# Reading an antibody interface on a sulfurtransferase

The binder, an antibody Fv, covers a surface of the target sulfurtransferase made of helices and adjoining loops, where lysines and an arginine lie among aliphatic and aromatic side chains. All structures and outcomes here are computed rather than measured, so real binding may differ.

Target sequence: MNNLNADFHVARDTEGYLIDPTDWNELVAAQLAAEEGIELSEVYWPLLRFMRDAWTTNHIAPDVRHVLDFLVSEQGFDKKTAKQQLYKLFPYGYVKQACKIAGMQRPRVWSTG

Starting design: VH: QVQLVQSGAEVKKPGSSVKVSCKASGYSFTDFWIHWVRQAPGQGLEWMGEIYPGLGYTDYNQRFKGRVTITADESTSTAYMELSSLRSEDTAVYYCARGDDDIPLALVIWGQGTLVTVSS VL: DIVMTQTPLSLSVTPGQPASISCRSSQSLLFIPNITLLHWYLQKPGQSPQLLIYEVSNRFSGVPDRFSGSGSGTDFTLKISRVEAEDVGVYYCMQSVETPYTFGQGTKLEIK

Predicted starting complex, target first:
């Protein structure tokens, strides 16, 4: 029985990103992932922890470069296929899905209208 | 605006090398793969390879058998494609292209193309 | 390498009439459930290629709704419901499931 899930109030911007990254927990992550059509299986959690640890330690969101390096150097991903592997985990892209699910604010490096 | 601006046309002799540049602007250069695609006169498109400038990761079409080298210079936001041991069949327009954050595995933004002519 | 085969290689169409271009791949282009990495490009005379349709059926920003894409697995179709003069050029399908990325041979569209 999920008694604390009746009203899931976490402040989000108009695109669904957390406004305050400190509101994040694993239940929030699961809800954000579900909105993206993603079930957070075992393969996702090392990456999400890496991203949260980077934010907690340095108060900055890791960029796609840091994530790819983590996957290759620490999770055994092949350099030549790491791009395809990342986008199998997050089919609509790092910023749109990975950063959102990890509870990051929308990175400003992305040039969008 | 996101833009890819390529270097000018080149005329080369067989056996030499050419290095085409692709200067990026309007976005974080290190965050997107840059691809190289060529098109021989009157023919179709051929993917040559890619680089991720942030980590220097490359992948090449085996058809070129190590004749192609793709590099990036973060300080100038410029990618380069060098093709060595040029042959007459390497005469083509060479394009650089980039994906998009929402469509990362498509070629969305294209440079204007660089004509390389290989003739004796 | 994944071979991409387009038919026809050339079309001549009266303005206002429909056009249809087929693309067939040598293996499935399914990447993950609900995502198939088949894209369509148009290269107008003297221009760089431009994206029209991504992931089989999604129109890229600014592409008129007379363009539509369909298909699955290994068989794909680009349709133009009413051809206009500005639609002339060469149409390419492309796969990005694995490297090397590969294109179809192109279909040249002309106005009668």
């Amino acid at each position: 029985m999920n008694n604390l899930n009746a009203d899931f109030h976490v402040a989000r911007d108009t695109e669904g990103y957390l406004i305050d990254p400190t509101d994040w927990n694993e239940l929030v992550a699961a809800q954000l992932a579900a909105e993206e059509g993603i079930e957070l299986s075992e393969v996702y959690w090392p990456l999400l922890r890496f991203m949260r640890d980077a934010w907690t330690t340095n108060h900055i969101a890791p960029d796609v470069r840091h994530v790819l390096d983590f996957l290759v150097s620490e999770q055994g991903f092949d350099k030549k296929t790491a791009k395809q592997q990342l986008y199998k985990l997050f089919p609509y892209g790092y910023v749109k899905q990975a950063c959102k699910i990890a509870g990051m604010q929308r990175p400003r490096v992305w040039s969008t209208g | 605006q996101v833009q890819l601006v390529q270097s000018g046309a080149e005329v080369k002799k067989p056996g030499s090398s050419v290095k085409v540049s692709c200067k990026a602007s309007g976005y974080s250069f290190t965050d997107f793969w840059i691809h190289w695609v060529r098109q021989a006169p009157g023919q179709g498109l051929e993917w040559m390879g890619e680089i991720y400038p942030g980590l220097g990761y490359t992948d090449y079409n085996q058809r070129f058998k190590g004749r192609v080298t793709i590099t990036a210079d973060e300080s100038t936001s410029t990618a380069y494609m060098e093709l060595s041991s040029l042959r007459s069949e390497d005469t083509a327009v060479y394009y650089c292209a980039r994906g998009d954050d929402d469509i990362p595995l498509a070629l969305v933004i294209w440079g204007q193309g660089t004509l390389v002519t290989v003739s004796s | 390498d994944i071979v991409m085969t387009q038919t026809p290689l050339s079309l001549s169409v009266t303005p206002g009439q429909p056009a249809s271009i087929s693309c067939r791949s040598s293996q499935s282009l399914l990447f993950i459930p609900n995502i198939t990495l088949l894209h369509w490009y148009l290269q107008k005379p003297g221009q760089s290629p431009q994206l029209l349709i991504y992931e089989v059926s999604n129109r890229f920003s600014g592409v008129p709704d007379r363009f539509s894409g369909s298909g699955s697995g290994t068989d794909f179709t680009l349709k133009i419901s009413r051809v206009e003069a500005e639609d002339v050029g060469v149409y390419y399908c492309m796969q990005s499931v694995e490297t090397p990325y590969t294109f179809g041979q192109g279909t040249k569209l002309e106005i009668k």

Binder residues carry H: for the heavy chain or L: for the light chain, and unprefixed residues belong to the target. Numbering is sequential along each chain. Each candidate is made from the working design, the best so far, and compared with it.

## 1. H:Y27S

The H:Y27S edit is predicted to hurt binding and is dropped. H:Tyr27, in CDR-H1, has no consistent target contact, and the variant cannot be placed reliably, so contacts do not explain the decline.

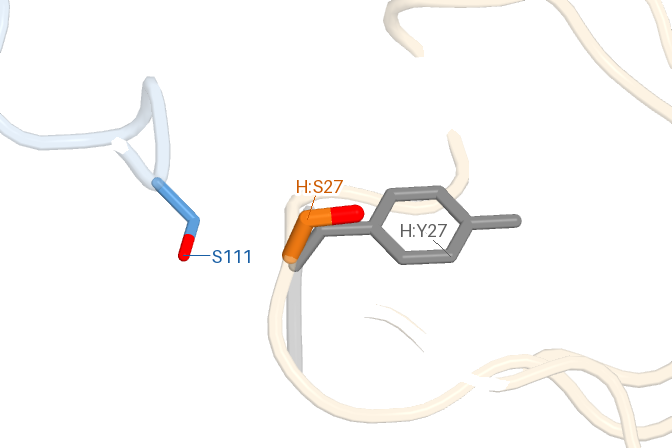
H:Y27S laid onto the earlier design's pose, with the old side chain gray, the new one orange and target Ser111 blue. In every panel, a dashed line is a polar contact in that particular model; some don't hold up in repeat predictions, and the text doesn't count them.

## 2. L:I32D

Against the target, L:I32D is modelled to perform far worse than the working design. L:Ile32, in CDR-L1, rests against Lys88 and Pro91, whereas aspartate leaves the pose uncertain. Despite the nearby lysine, a carboxylate may be costly to strip of water beside a proline ring.

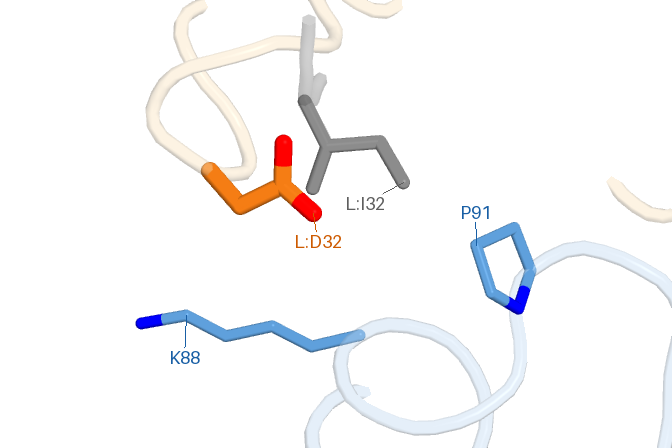
L:I32D with target Lys88 and Pro91.

## 3. L:Y101E

Predicted affinity for L:Y101E falls far below that of the working design. L:Tyr101, in CDR-L3, hydrogen-bonds to Lys83 and Gln84, and the variant has no dependable pose. Glutamate could pair with lysine in principle, but probably lacks the reach and shape of tyrosine here.

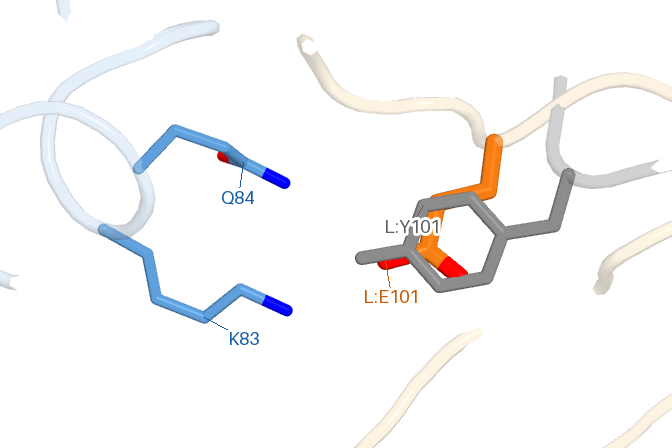
L:Y101E with target Lys83 and Gln84.

## 4. H:L105D

The H:L105D edit is expected to hurt binding severely and is set aside. H:Leu105, in CDR-H3, lies against Lys83 and Tyr87. The variant's placement is unresolved, but a plausible reading is that lysine's hydrocarbon stem and tyrosine's ring prefer a nonpolar neighbour.

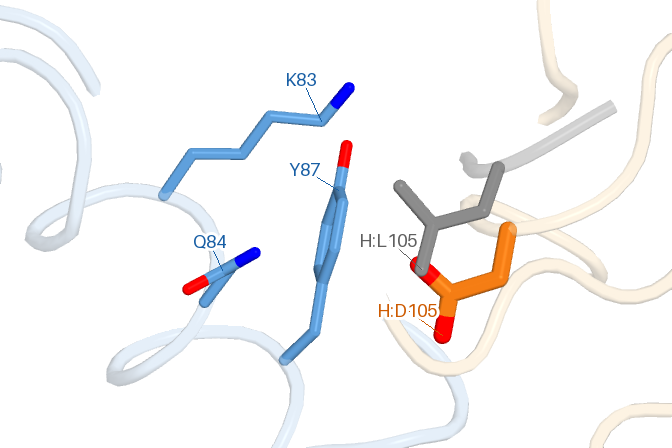
H:L105D with target Lys83, Gln84 and Tyr87.

## 5. L:Y101W

The L:Y101W candidate performs far worse than the working design in the prediction. No trustworthy pose shows what becomes of the hydrogen bonds to Lys83 and Gln84. Since glutamate and tryptophan both fare badly, the position seems to need tyrosine's particular size and hydroxyl placement.

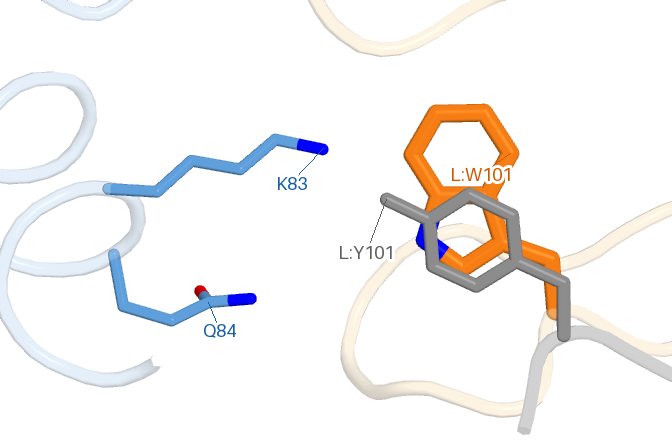
L:Y101W with target Lys83 and Gln84.

## 6. L:I32S

Computed affinity for L:I32S is about level with the working design, which keeps isoleucine. Serine only grazes Lys88 and Pro91, where isoleucine sits snugly. That packing therefore looks dispensable, suggesting that aspartate's penalty comes mainly from its charge.

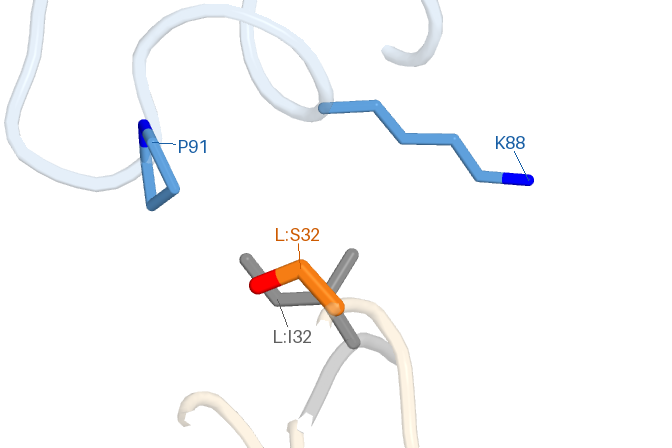
L:I32S with target Lys88 and Pro91.

## 7. H:Y57R

The H:Y57R edit greatly weakens predicted binding and is not kept. H:Tyr57, in CDR-H2, leans on the helical residues Val72 and Lys79. With arginine the pose is doubtful, perhaps because an aromatic face gives way to a positive charge among target lysines.

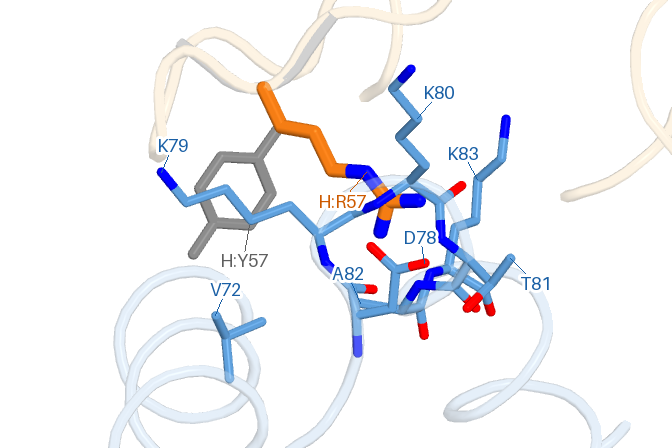
H:Y57R laid onto the earlier design's pose, with target residues including Val72, Lys79, Ala82 and Lys83.

## 8. L:F31M

The L:F31M candidate is expected to perform worse than the working design. L:Phe31, in CDR-L1, spans Gln84, Tyr87 and Lys88 along a helix. The variant cannot be positioned with confidence; flexible methionine may cover this surface less well than a flat ring.

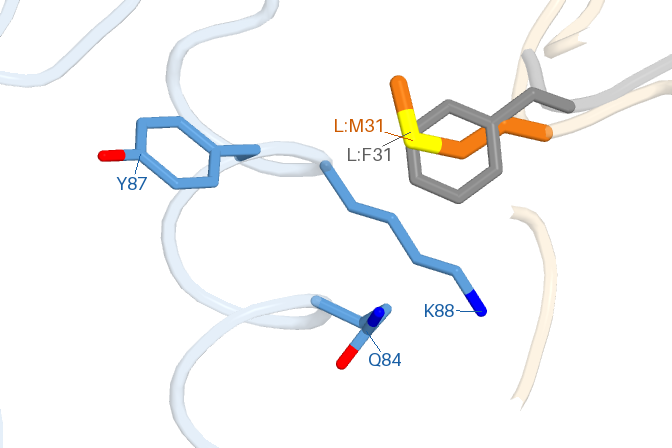
L:F31M with target Gln84, Tyr87 and Lys88.

## 9. H:G26S

Modelled affinity for H:G26S shows no real departure from the working design, so glycine stays. H:Gly26, in CDR-H1, just brushes Ser111, and serine makes no lasting contact. A like-charge approach between H:Asp31 and Asp63 also disappears, without evident benefit.

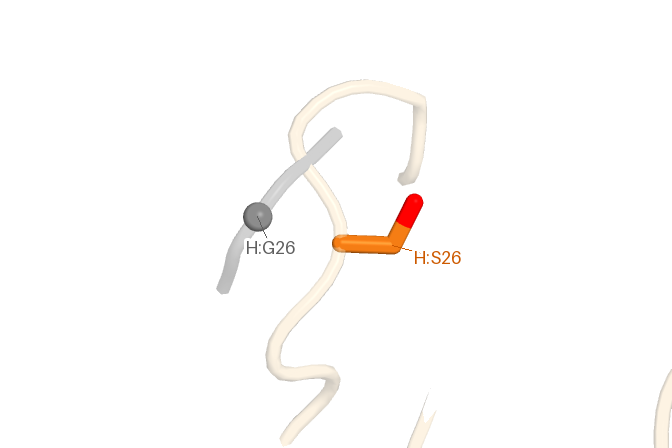
H:G26S, with no target residue close enough to draw.

## 10. H:Y57W

The H:Y57W edit helps predicted binding greatly, and this candidate becomes the working design. Tryptophan keeps tyrosine's contacts with Val72 and Lys79 and also reaches Leu68 and Ala82. Its larger ring system probably fills this mostly nonpolar patch more completely, a reading that also fits arginine's poor showing.

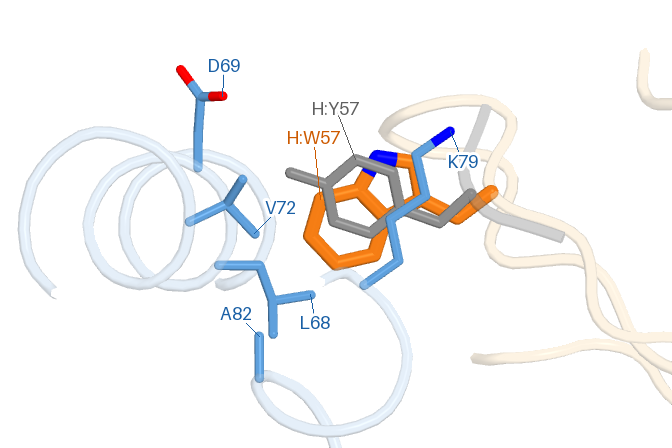
H:Y57W with target Leu68, Asp69, Val72, Lys79 and Ala82.

## 11. H:P104K

The H:P104K candidate is predicted to perform worse than the new working design. H:Pro104, in CDR-H3, nestles against Tyr87 and Pro91, while lysine finds no stable partner. The pose shifts: H:Trp57 meets Asp69 and L:Glu55 hydrogen-bonds to Tyr87, but L:Ile35 leaves Pro91. These gains apparently cannot replace the fit of a compact, rigid proline.

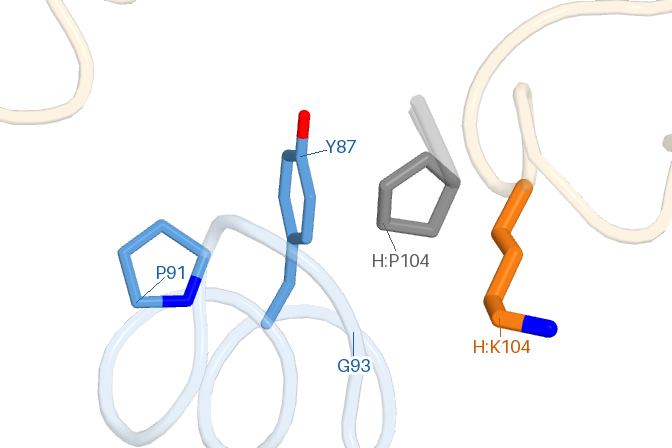
H:P104K with target Tyr87, Pro91 and Gly93.

## 12. H:L55F

Expected affinity declines with H:L55F, so the working design keeps leucine. Either side chain at this CDR-H2 position touches Arg65 and Asp69, and the variant adds a contact between H:Asp31 and Val64. The contacts do not account for the loss.

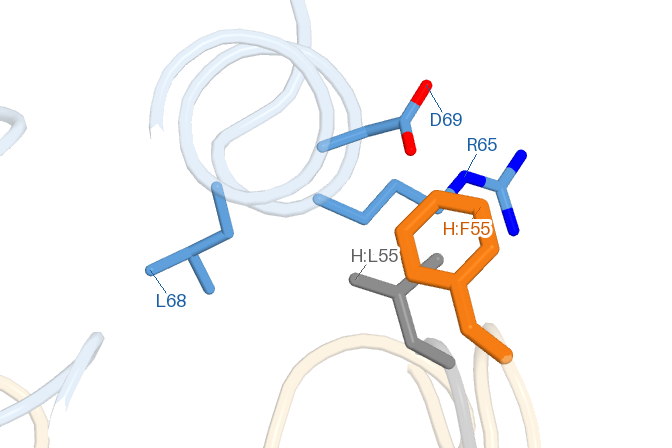
H:L55F with target Arg65, Leu68 and Asp69.

## 13. H:D100L

The H:D100L edit helps computed binding and joins H:Y57W in the working design. Neither residue at this CDR-H3 position touches the target consistently. However, neighbouring H:Asp101 now meets Gly93 and hydrogen-bonds to the backbone of Lys96. The benefit may be indirect, with the edit letting CDR-H3 settle against the target loop.

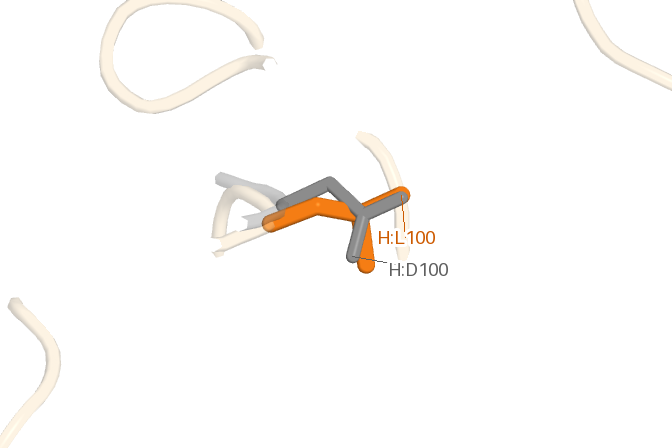
H:D100L, with no target residue close enough to draw.

## 14. H:Y52F

The H:Y52F candidate is modelled to perform better than the working design and replaces it. In CDR-H2, phenylalanine retains the packing against Val64, Arg65 and Leu68 but gives up tyrosine's hydrogen bond to the Arg65 backbone. That bond may not repay the cost of taking a hydroxyl out of water.

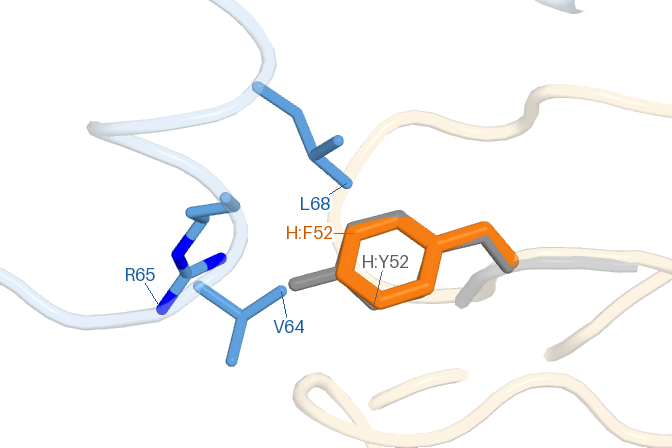
H:Y52F with target Val64, Arg65 and Leu68.

## What this target wants

The best design overall carries H:Y57W, H:D100L and H:Y52F. It ranks far above the start, and its interface is predicted with confidence.

Final design: VH: QVQLVQSGAEVKKPGSSVKVSCKASGYSFTDFWIHWVRQAPGQGLEWMGEIFPGLGWTDYNQRFKGRVTITADESTSTAYMELSSLRSEDTAVYYCARGLDDIPLALVIWGQGTLVTVSS VL: DIVMTQTPLSLSVTPGQPASISCRSSQSLLFIPNITLLHWYLQKPGQSPQLLIYEVSNRFSGVPDRFSGSGSGTDFTLKISRVEAEDVGVYYCMQSVETPYTFGQGTKLEIK

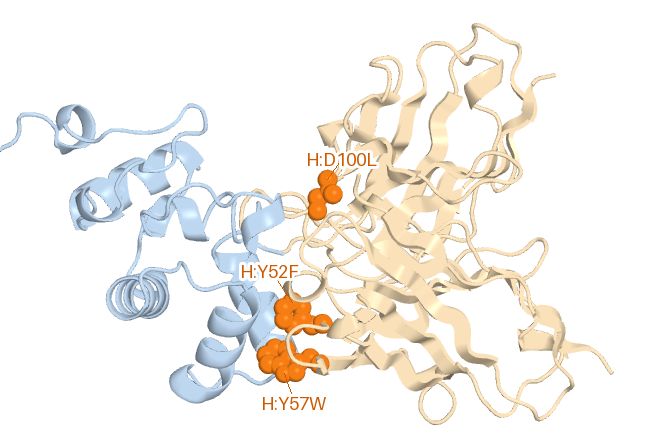
The final complex, with the target pale blue, the binder pale orange and side chains that differ from the start as orange spheres.

The predictions favor nonpolar rings against the target's helices: H:Trp57 over Leu68, Val72, Lys79 and Ala82, H:Phe52 beside Val64, and L:Phe31 against Tyr87 and Lys88. They also favor keeping H:Pro104 and H:Leu105 around Tyr87, and aliphatic H:Leu55 beside Arg65.

The favored polar contacts are specific. Lys83 forms a hydrogen bond with L:Tyr101 and a salt bridge with H:Glu50, although no candidate tests the latter. With nonpolar H:Leu100 beside it, H:Asp101 engages the backbone from Tyr94 to Lys96.

The predictions disfavor swapping packing residues for charged ones, even next to an opposite charge, and placing bulkier rings at H:Leu55 or L:Tyr101. Serine is tolerated at L:Ile32 and H:Gly26 but not at H:Tyr27, so a residue with little target contact is not automatically free to change.